The target is a cyanophage baseplate Pam3 plug gp18 domain-containing protein from Pseudomonadota.

Target sequence: MHLIPVDSAPYQEMTIAFKAHALRLTLRYNSLADYWALDVFDLKRERYTAQGQPLIVGTPILWRRPIDYCFILTDENGIGLDPVGGEDLGQRCLLYIADKAQITALV

Starting nanobody, numbered sequentially rather than by an antibody scheme: QVQLVETGGGLVQPGGSLRLSCTASGFTFSDSLMNWVRQAPGKGLEWLSSIFPEGDYSTYADSVKGRFTISRDNAKNTLYLQMNSLQPDDTAVYFCARAAGMSVGRDFDYWGQGTQVTVSS

The two are predicted to dock like this:
């Protein structure tokens, strides 16, 4: 798993390289509904892999998409609470990108 | 140990061209996100360009887009910067830099001593 350097800013955008992928990630905090959303834009294919994907703890994010990677969000307090406002994202909740094959091998 | 060695700097006239090289050792170059950055006298570091490990995707700062071209030869562990249409405010020390992680344009963990580029008439 590889750490994505997110912080608590309610709008964040970054470009990352993972395996053969070039991904533009956009994270948005929805303060009305108290959740974080992720957009994933594939820069090489020039299309979105996901838009408005909720960031949740415990279940690999985008697992069911026909791609070879997923995202994993941890709760460093060990309770499994999704991130909300304040300093949750980038501190209590850490975001990772992972190879699905490596996650499957842990079973 | 990680080493990055920049070469190819020098004195050129405005409108001229230079090609910089950076030879890498001590790490798996073909797995690394590589960057060019520069530092003008008395100023901070300015990110210029990044190239993905496979060399099939590159991105540029607006200040150099269309004039500079980043490339890599993974067989030779070498990063390149072709600089065209050079202007006096391109005068700086140019560094190649390895990204600490997977993010473009940030978090450099190693760079070399740099190579001086001077653009003046």
């Amino acid at each position: 798993m590889h750490l994505i350097p997110v912080d608590s800013a309610p709008y964040q955008e970054m470009t990352i390289a993972f395996k053969a992928h070039a991904l533009r990630l956009t994270l948005r905090y929805n303060s009305l509904a108290d959740y974080w959303a992720l957009d994933v834009f594939d820069l090489k294919r020039e299309r979105y892999t996901a838009q408005g994907q909720p960031l949740i703890v415990g279940t690999p994010i985008l697992w069911r998409r026909p791609i070879d990677y997923c995202f994993i969000l941890t709760d460093e307090n060990g309770i499994g609470l999704d991130p909300v406002g304040g300093e949750d994202l980038g501190q209590r909740c850490l975001l990772y990108i992972a190879d699905k094959a490596q996650i499957t091998a842990l079973v | 140990q990680v080493q990055l060695v920049e070469t190819g700097g020098g004195l050129v006239q405005p409108g001229g061209s230079l090609r910089l090289s950076c030879t890498a050792s001590g790490f798996t170059f073909s797995d690394s996100l590589m960057n060019w950055v520069r530092q003008a006298p008395g100023k901070g570091l300015e990110w210029l360009s990044s190239i993905f490990p496979e060399g099939d995707y590159s991105t540029y700062a607006d200040s150099v887009k269309g004039r500079f071209t980043i490339s890599r030869d993974n067989a030779k562990n070498t990063l390149y910067l072709q600089m065209n249409s050079l202007q006096p405010d391109d005068t700086a020390v140019y560094f190649c830099a390895r990204a600490a992680g997977m993010s473009v344009g940030r978090d450099f963990d190693y760079w070399g001593q740099g190579t001086q580029v001077t653009v003046s008439s």

Every structure and binding outcome here is a computed prediction, not a measurement.

Round 1 swaps Y to N at position 57, in the binder's CDR2. The starting design, which is the first incumbent, has no reliable placement on the target, so Y57 has no assignable partners. The variant's predicted affinity sinks below the incumbent's. Trading the aromatic ring for a small amide leaves the placement uncertain, and no contacts explain the drop.

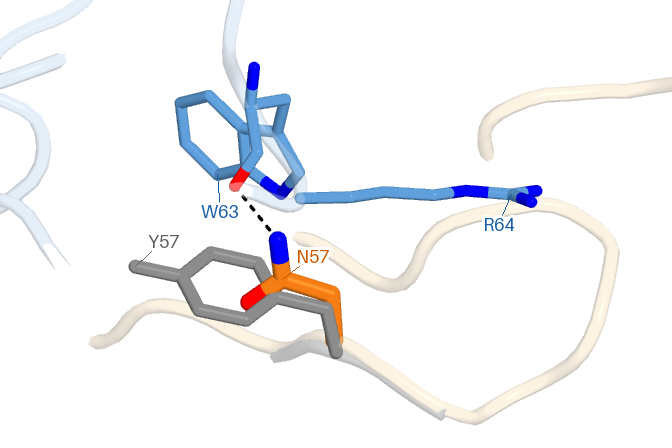
Y to N at position 57 near target W63 and R64, with the old binder laid onto the new pose, the old side chain gray, the new one orange and target residues blue. Only one of the repeated predictions is pictured each time, with dashes for its possible hydrogen bonds; some don't hold up in repeat predictions, and the text doesn't count them.

Round 2 swaps F to Q at position 52, another CDR2 aromatic whose partners are undefined. In this model, the swap appears to leave the nanobody worse at binding the target. Q52 cannot be placed with confidence either, so the loss of hydrophobic surface is only a possible cause.

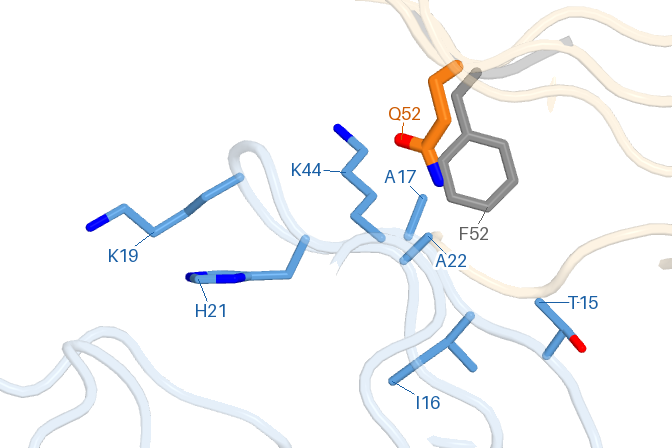
F to Q at position 52, with target residues including A17, A22 and K44.

Round 3 swaps D to W at position 56, replacing a small CDR2 acid, whose contacts are unresolved, with a bulky aromatic. Computed affinity for the target decreases. The variant has no dependable pose, and the effects of lost charge and added bulk cannot be separated.

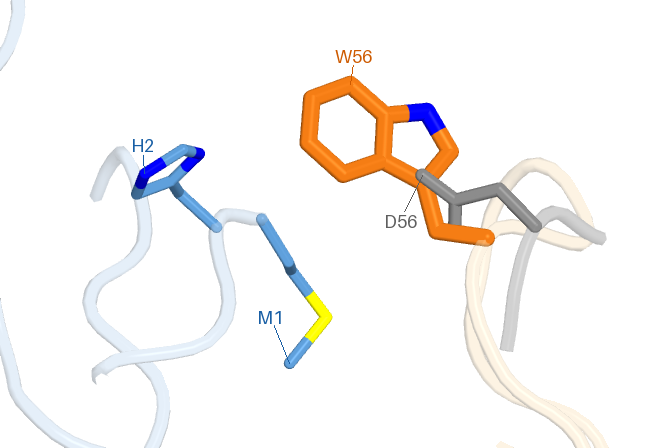
D to W at position 56 near target M1 and H2, with the old binder laid onto the new pose.

Round 4 evaluates V to F at position 104, in CDR3, where the valine has no established partners. This binder is predicted to bind more weakly than the incumbent. Its docking remains uncertain. Both residues are hydrophobic, so size or shape may be what matters.

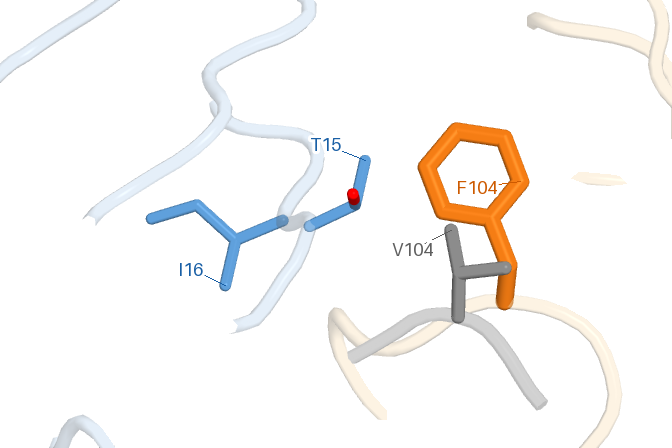
V to F at position 104, with target T15 and I16.

Round 5 swaps R to W at position 106, exchanging a flexible CDR3 cation with no defined contacts for a rigid, neutral ring system. The modelled consequence for complex formation is a loss. No trustworthy pose emerges to show why.

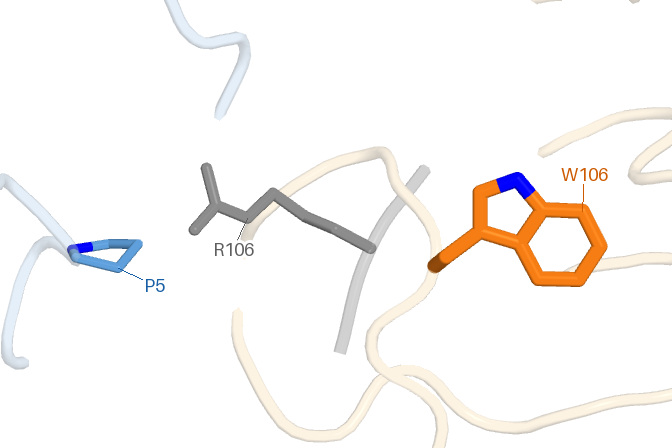
R to W at position 106, with target P5.

Round 6 swaps F to N at position 52, still in the starting design, where the ring's neighbors are unknown. According to the prediction, the variant binds worse than the incumbent. It too lacks a settled pose, but the agreement with Q52 suggests that polar amides suit this position poorly.

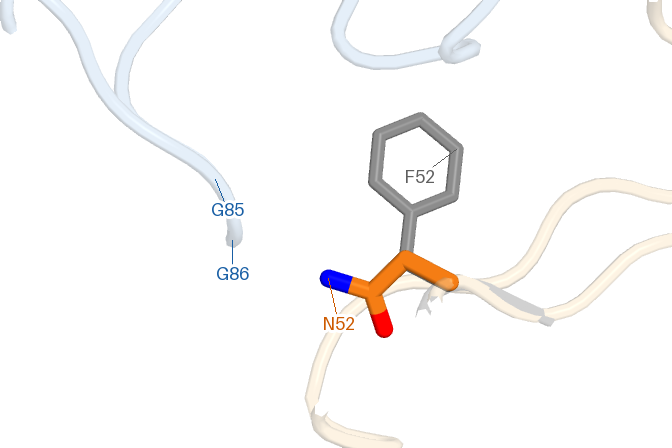
F to N at position 52 near target G85 and G86, with the old binder laid onto the new pose.

Round 7 swaps R to K at position 106, keeping the positive charge while replacing the broad guanidinium group with a smaller amine. R106 has no assignable contacts. The variant's predicted affinity rises above the incumbent's, and K106 is carried forward.

The nanobody now has a defined pose, with CDR2 against target A17, A22, L43 and K44. K106 itself makes no consistent contact with the target, so its contacts do not explain the gain. An indirect effect on the shape of CDR3 is possible.

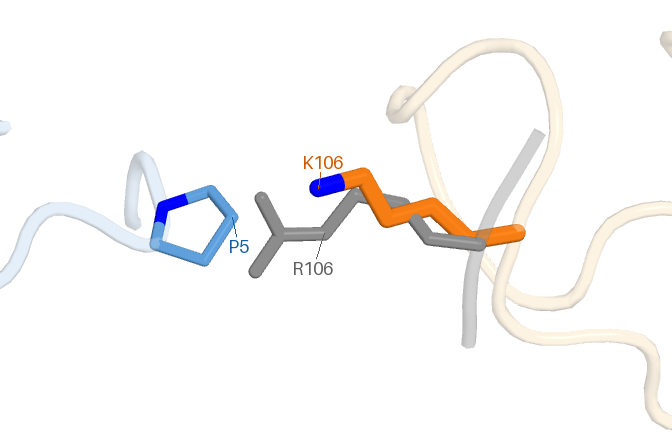
R to K at position 106, with target P5.

Round 8 swaps D to E at position 56. In the new incumbent, D56 rests against K44, in a target loop, and forms a salt bridge with it. In this model, the swap appears to leave the nanobody far worse at binding. The pose becomes uncertain even though the charge is preserved. The extra methylene may put the carboxylate out of position or disturb the CDR2 turn.

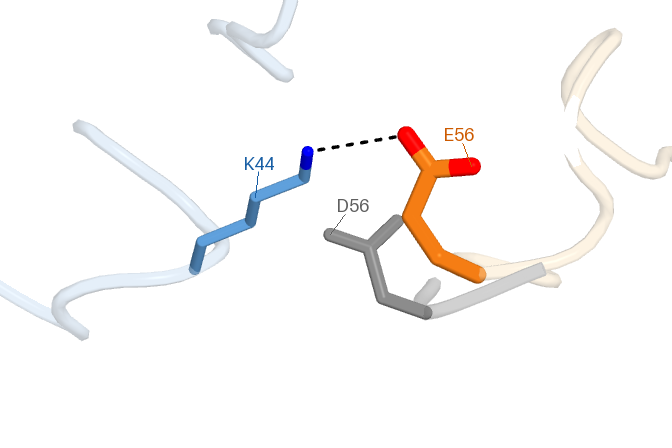
D to E at position 56, with target K44.

Round 9 swaps Y to F at position 57, removing the hydroxyl from a ring that lies against target loop residues A22, L43 and K44. Computed affinity decreases. F57 has no reliable placement. The hydroxyl therefore seems useful, perhaps because a polar tip suits this partly charged patch, although no hydrogen bond to the target is identified for it.

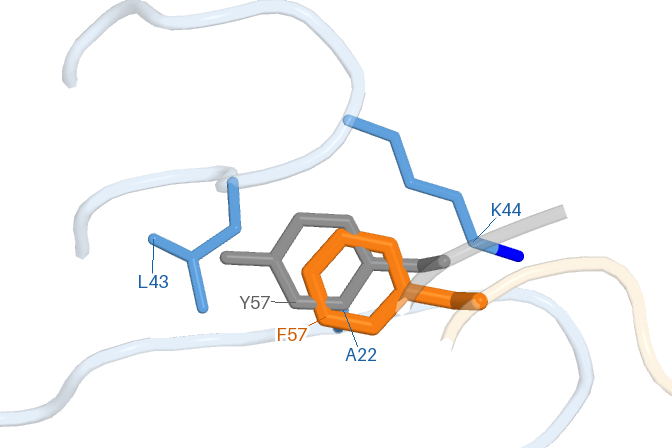
Y to F at position 57, with target A22, L43 and K44.

Round 10 evaluates D to S at position 56, where the aspartate pairs with target K44. This binder is expected to bind much more weakly than the incumbent. It no longer docks in a defined way. Serine is small and polar but cannot form a salt bridge, which plausibly accounts for part of the loss.

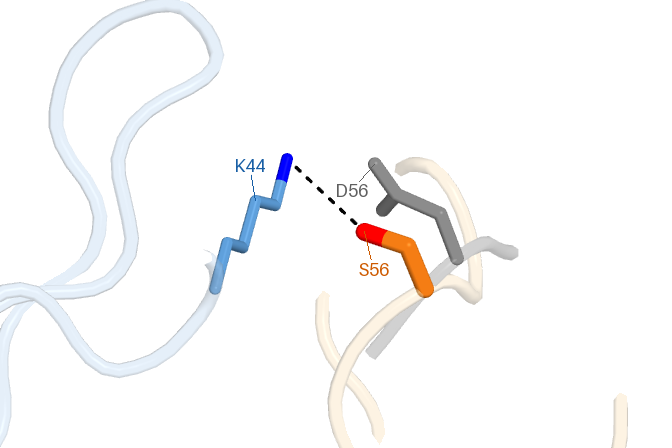
D to S at position 56, with target K44.

Round 11 swaps F to S at position 52. The incumbent's ring sits against A17 and A22, both in target strands. The modelled consequence for complex formation is a large loss. No dependable pose remains, probably because a short, polar side chain cannot cover the alanine methyl groups. That reading also fits the Q and N variants.

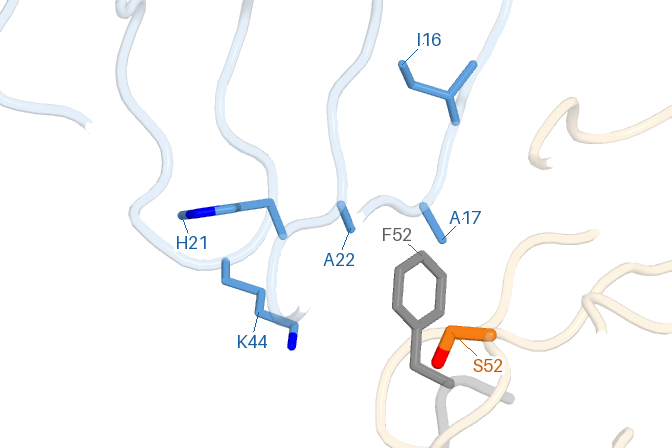
F to S at position 52, with target residues including A17 and A22.

Round 12 swaps D to L at position 56, putting a similarly branched hydrocarbon in place of the acid that bridges to target K44. According to the prediction, the variant binds far worse than the incumbent. Its placement is unresolved. With W, E, S and L all falling short, the position appears to need both the charge and the short reach of aspartate.

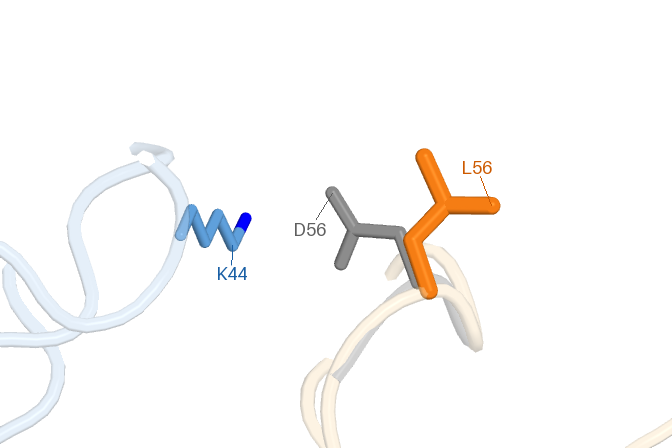
D to L at position 56 near target K44, with the variant laid onto the earlier design's pose.

Round 13 swaps F to I at position 52, replacing the ring that touches target A17 and A22 with a branched aliphatic chain. The variant's predicted affinity rises above the incumbent's, so I52 is carried forward with K106.

I52 keeps the contact with A17 and gives up A22. Elsewhere, binder L33 now meets target A17, binder E54 meets target A20, and binder M102 meets target F18. A likely reading is that isoleucine preserves the hydrophobic character that Q, N and S lack, while its smaller size lets the surrounding loops settle closer.

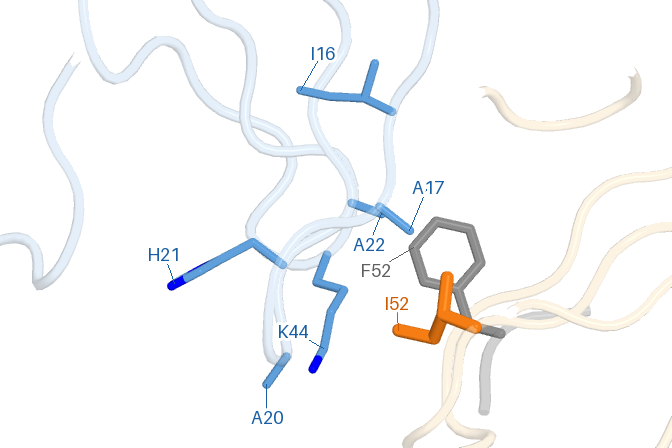
F to I at position 52, with target residues including A17, A20 and A22.

Round 14 swaps V to Q at position 104. The valine nestles against target strand residues T15 and I16, and its backbone hydrogen bonds to the backbone of T15. In this model, the swap appears to leave the nanobody far worse at binding. The pose loses its definition. Valine's compact, beta-branched shape favors an extended backbone and may support pairing with the strand in a way that neither Q nor F matches.

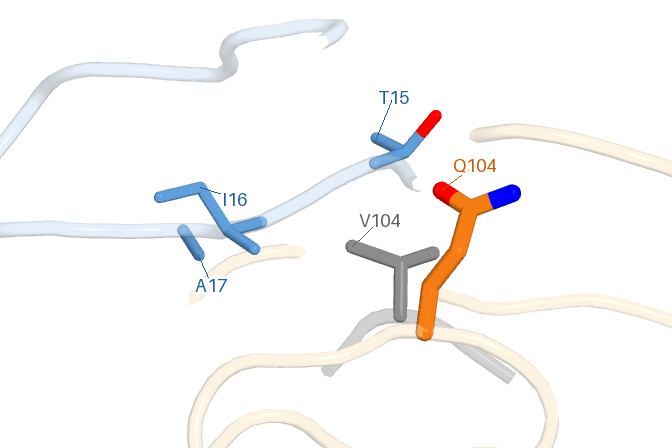
V to Q at position 104, with target T15, I16 and A17.

Round 15 swaps Y to H at position 57, where the tyrosine still leans on target A22, L43 and K44. Computed affinity decreases. H57 touches the same residues, so a change of partners does not explain the result. Taken with N and F, it suggests that the site prefers a large ring and a polar tip together.

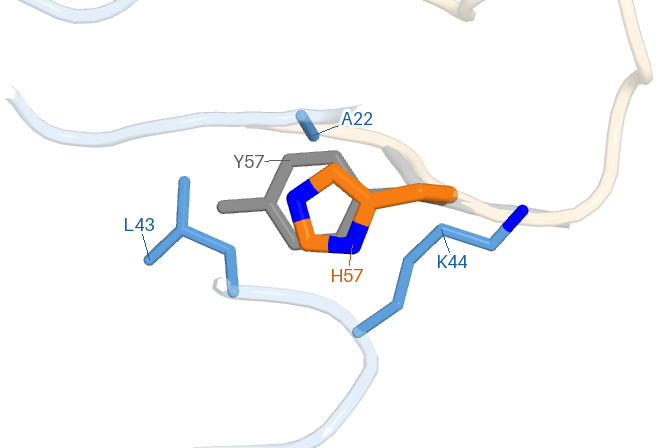
Y to H at position 57, with target A22, L43 and K44.

Round 16 evaluates I to R at position 52, where the isoleucine contacts target A17. This binder is predicted to bind much more weakly than the incumbent. It has no credible docking arrangement. A long, charged side chain is probably a poor match for this small nonpolar surface, in line with the other polar replacements here.

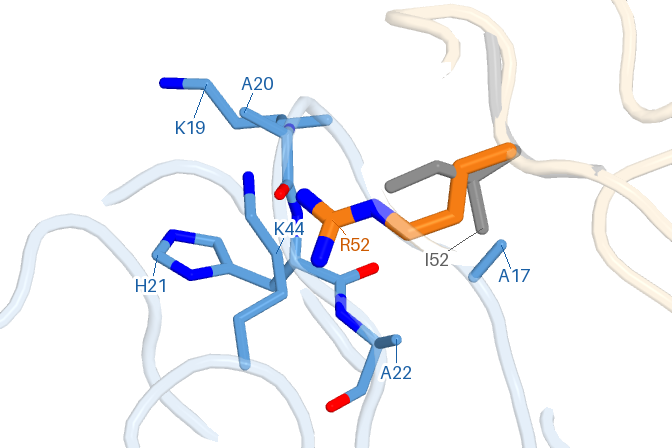
I to R at position 52 near target A17, K19, A22 and K44, with the variant laid onto the earlier design's pose.

Round 17 swaps S to V at position 103, in CDR3, where the serine only grazes target P5 and T15. The modelled consequence for complex formation is a gain, and V103 is kept. The valine packs against P5, in a target loop, while binder M102 loses its contact with target F18. Nonpolar contact with the proline ring probably outweighs that loss, and beta branching may also help keep this stretch of CDR3 extended.

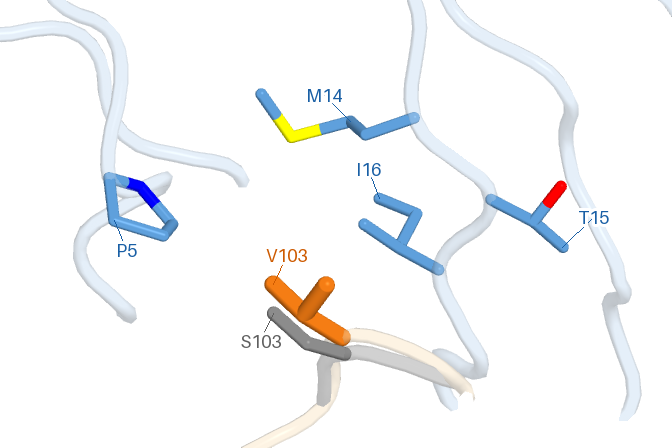
S to V at position 103, with target P5, M14, T15 and I16.

The best design overall combines R to K at position 106, F to I at position 52 and S to V at position 103. Its predicted binding is far better than that of the starting design, and its interface is modelled with confidence.

Final sequence: QVQLVETGGGLVQPGGSLRLSCTASGFTFSDSLMNWVRQAPGKGLEWLSSIIPEGDYSTYADSVKGRFTISRDNAKNTLYLQMNSLQPDDTAVYFCARAAGMVVGKDFDYWGQGTQVTVSS

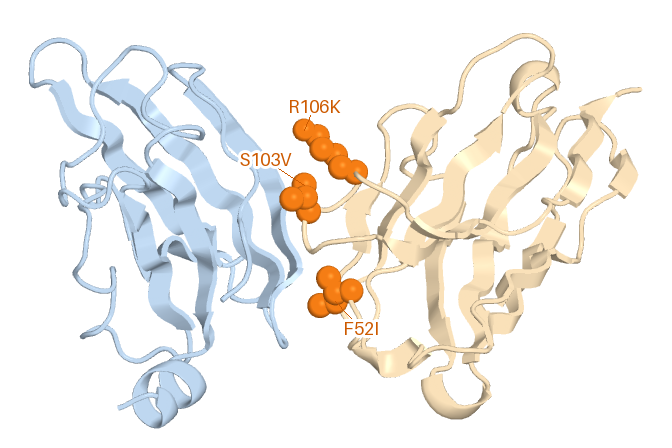
The whole final complex, with the target pale blue, the binder pale orange and the side chains that differ from the start as orange spheres.

Against this target, the predictions favor a CDR3 that pairs with the target strand from T15 to A17 and covers the nonpolar surface beside it. Binder M102 makes a backbone hydrogen bond with target A17 and lies against target H2, I4, I16 and I97, although no swap tests it. At binder position 103, valine is preferred to serine against target P5. At position 104, which makes the backbone hydrogen bond with target T15, compact valine is preferred to bulky F or polar Q.

In CDR2, the predictions favor a medium-sized aliphatic residue at 52 against target A17, aspartate at 56 for the salt bridge with target K44, and tyrosine at 57 across target A22, L43 and K44. Binder E54, and L33 in CDR1, add contacts with target A20 and A17 respectively, but their preferences are untested. Binder position 106 does better with K than with R or W, despite having no steady target contact.

The changes to avoid, by these predictions, are polar or charged residues at 52, a longer or uncharged residue at 56, a smaller side chain or missing hydroxyl at 57, and extra bulk or polarity at 104. Even swaps as conservative as D to E at position 56 and Y to F at position 57 lower the expected affinity.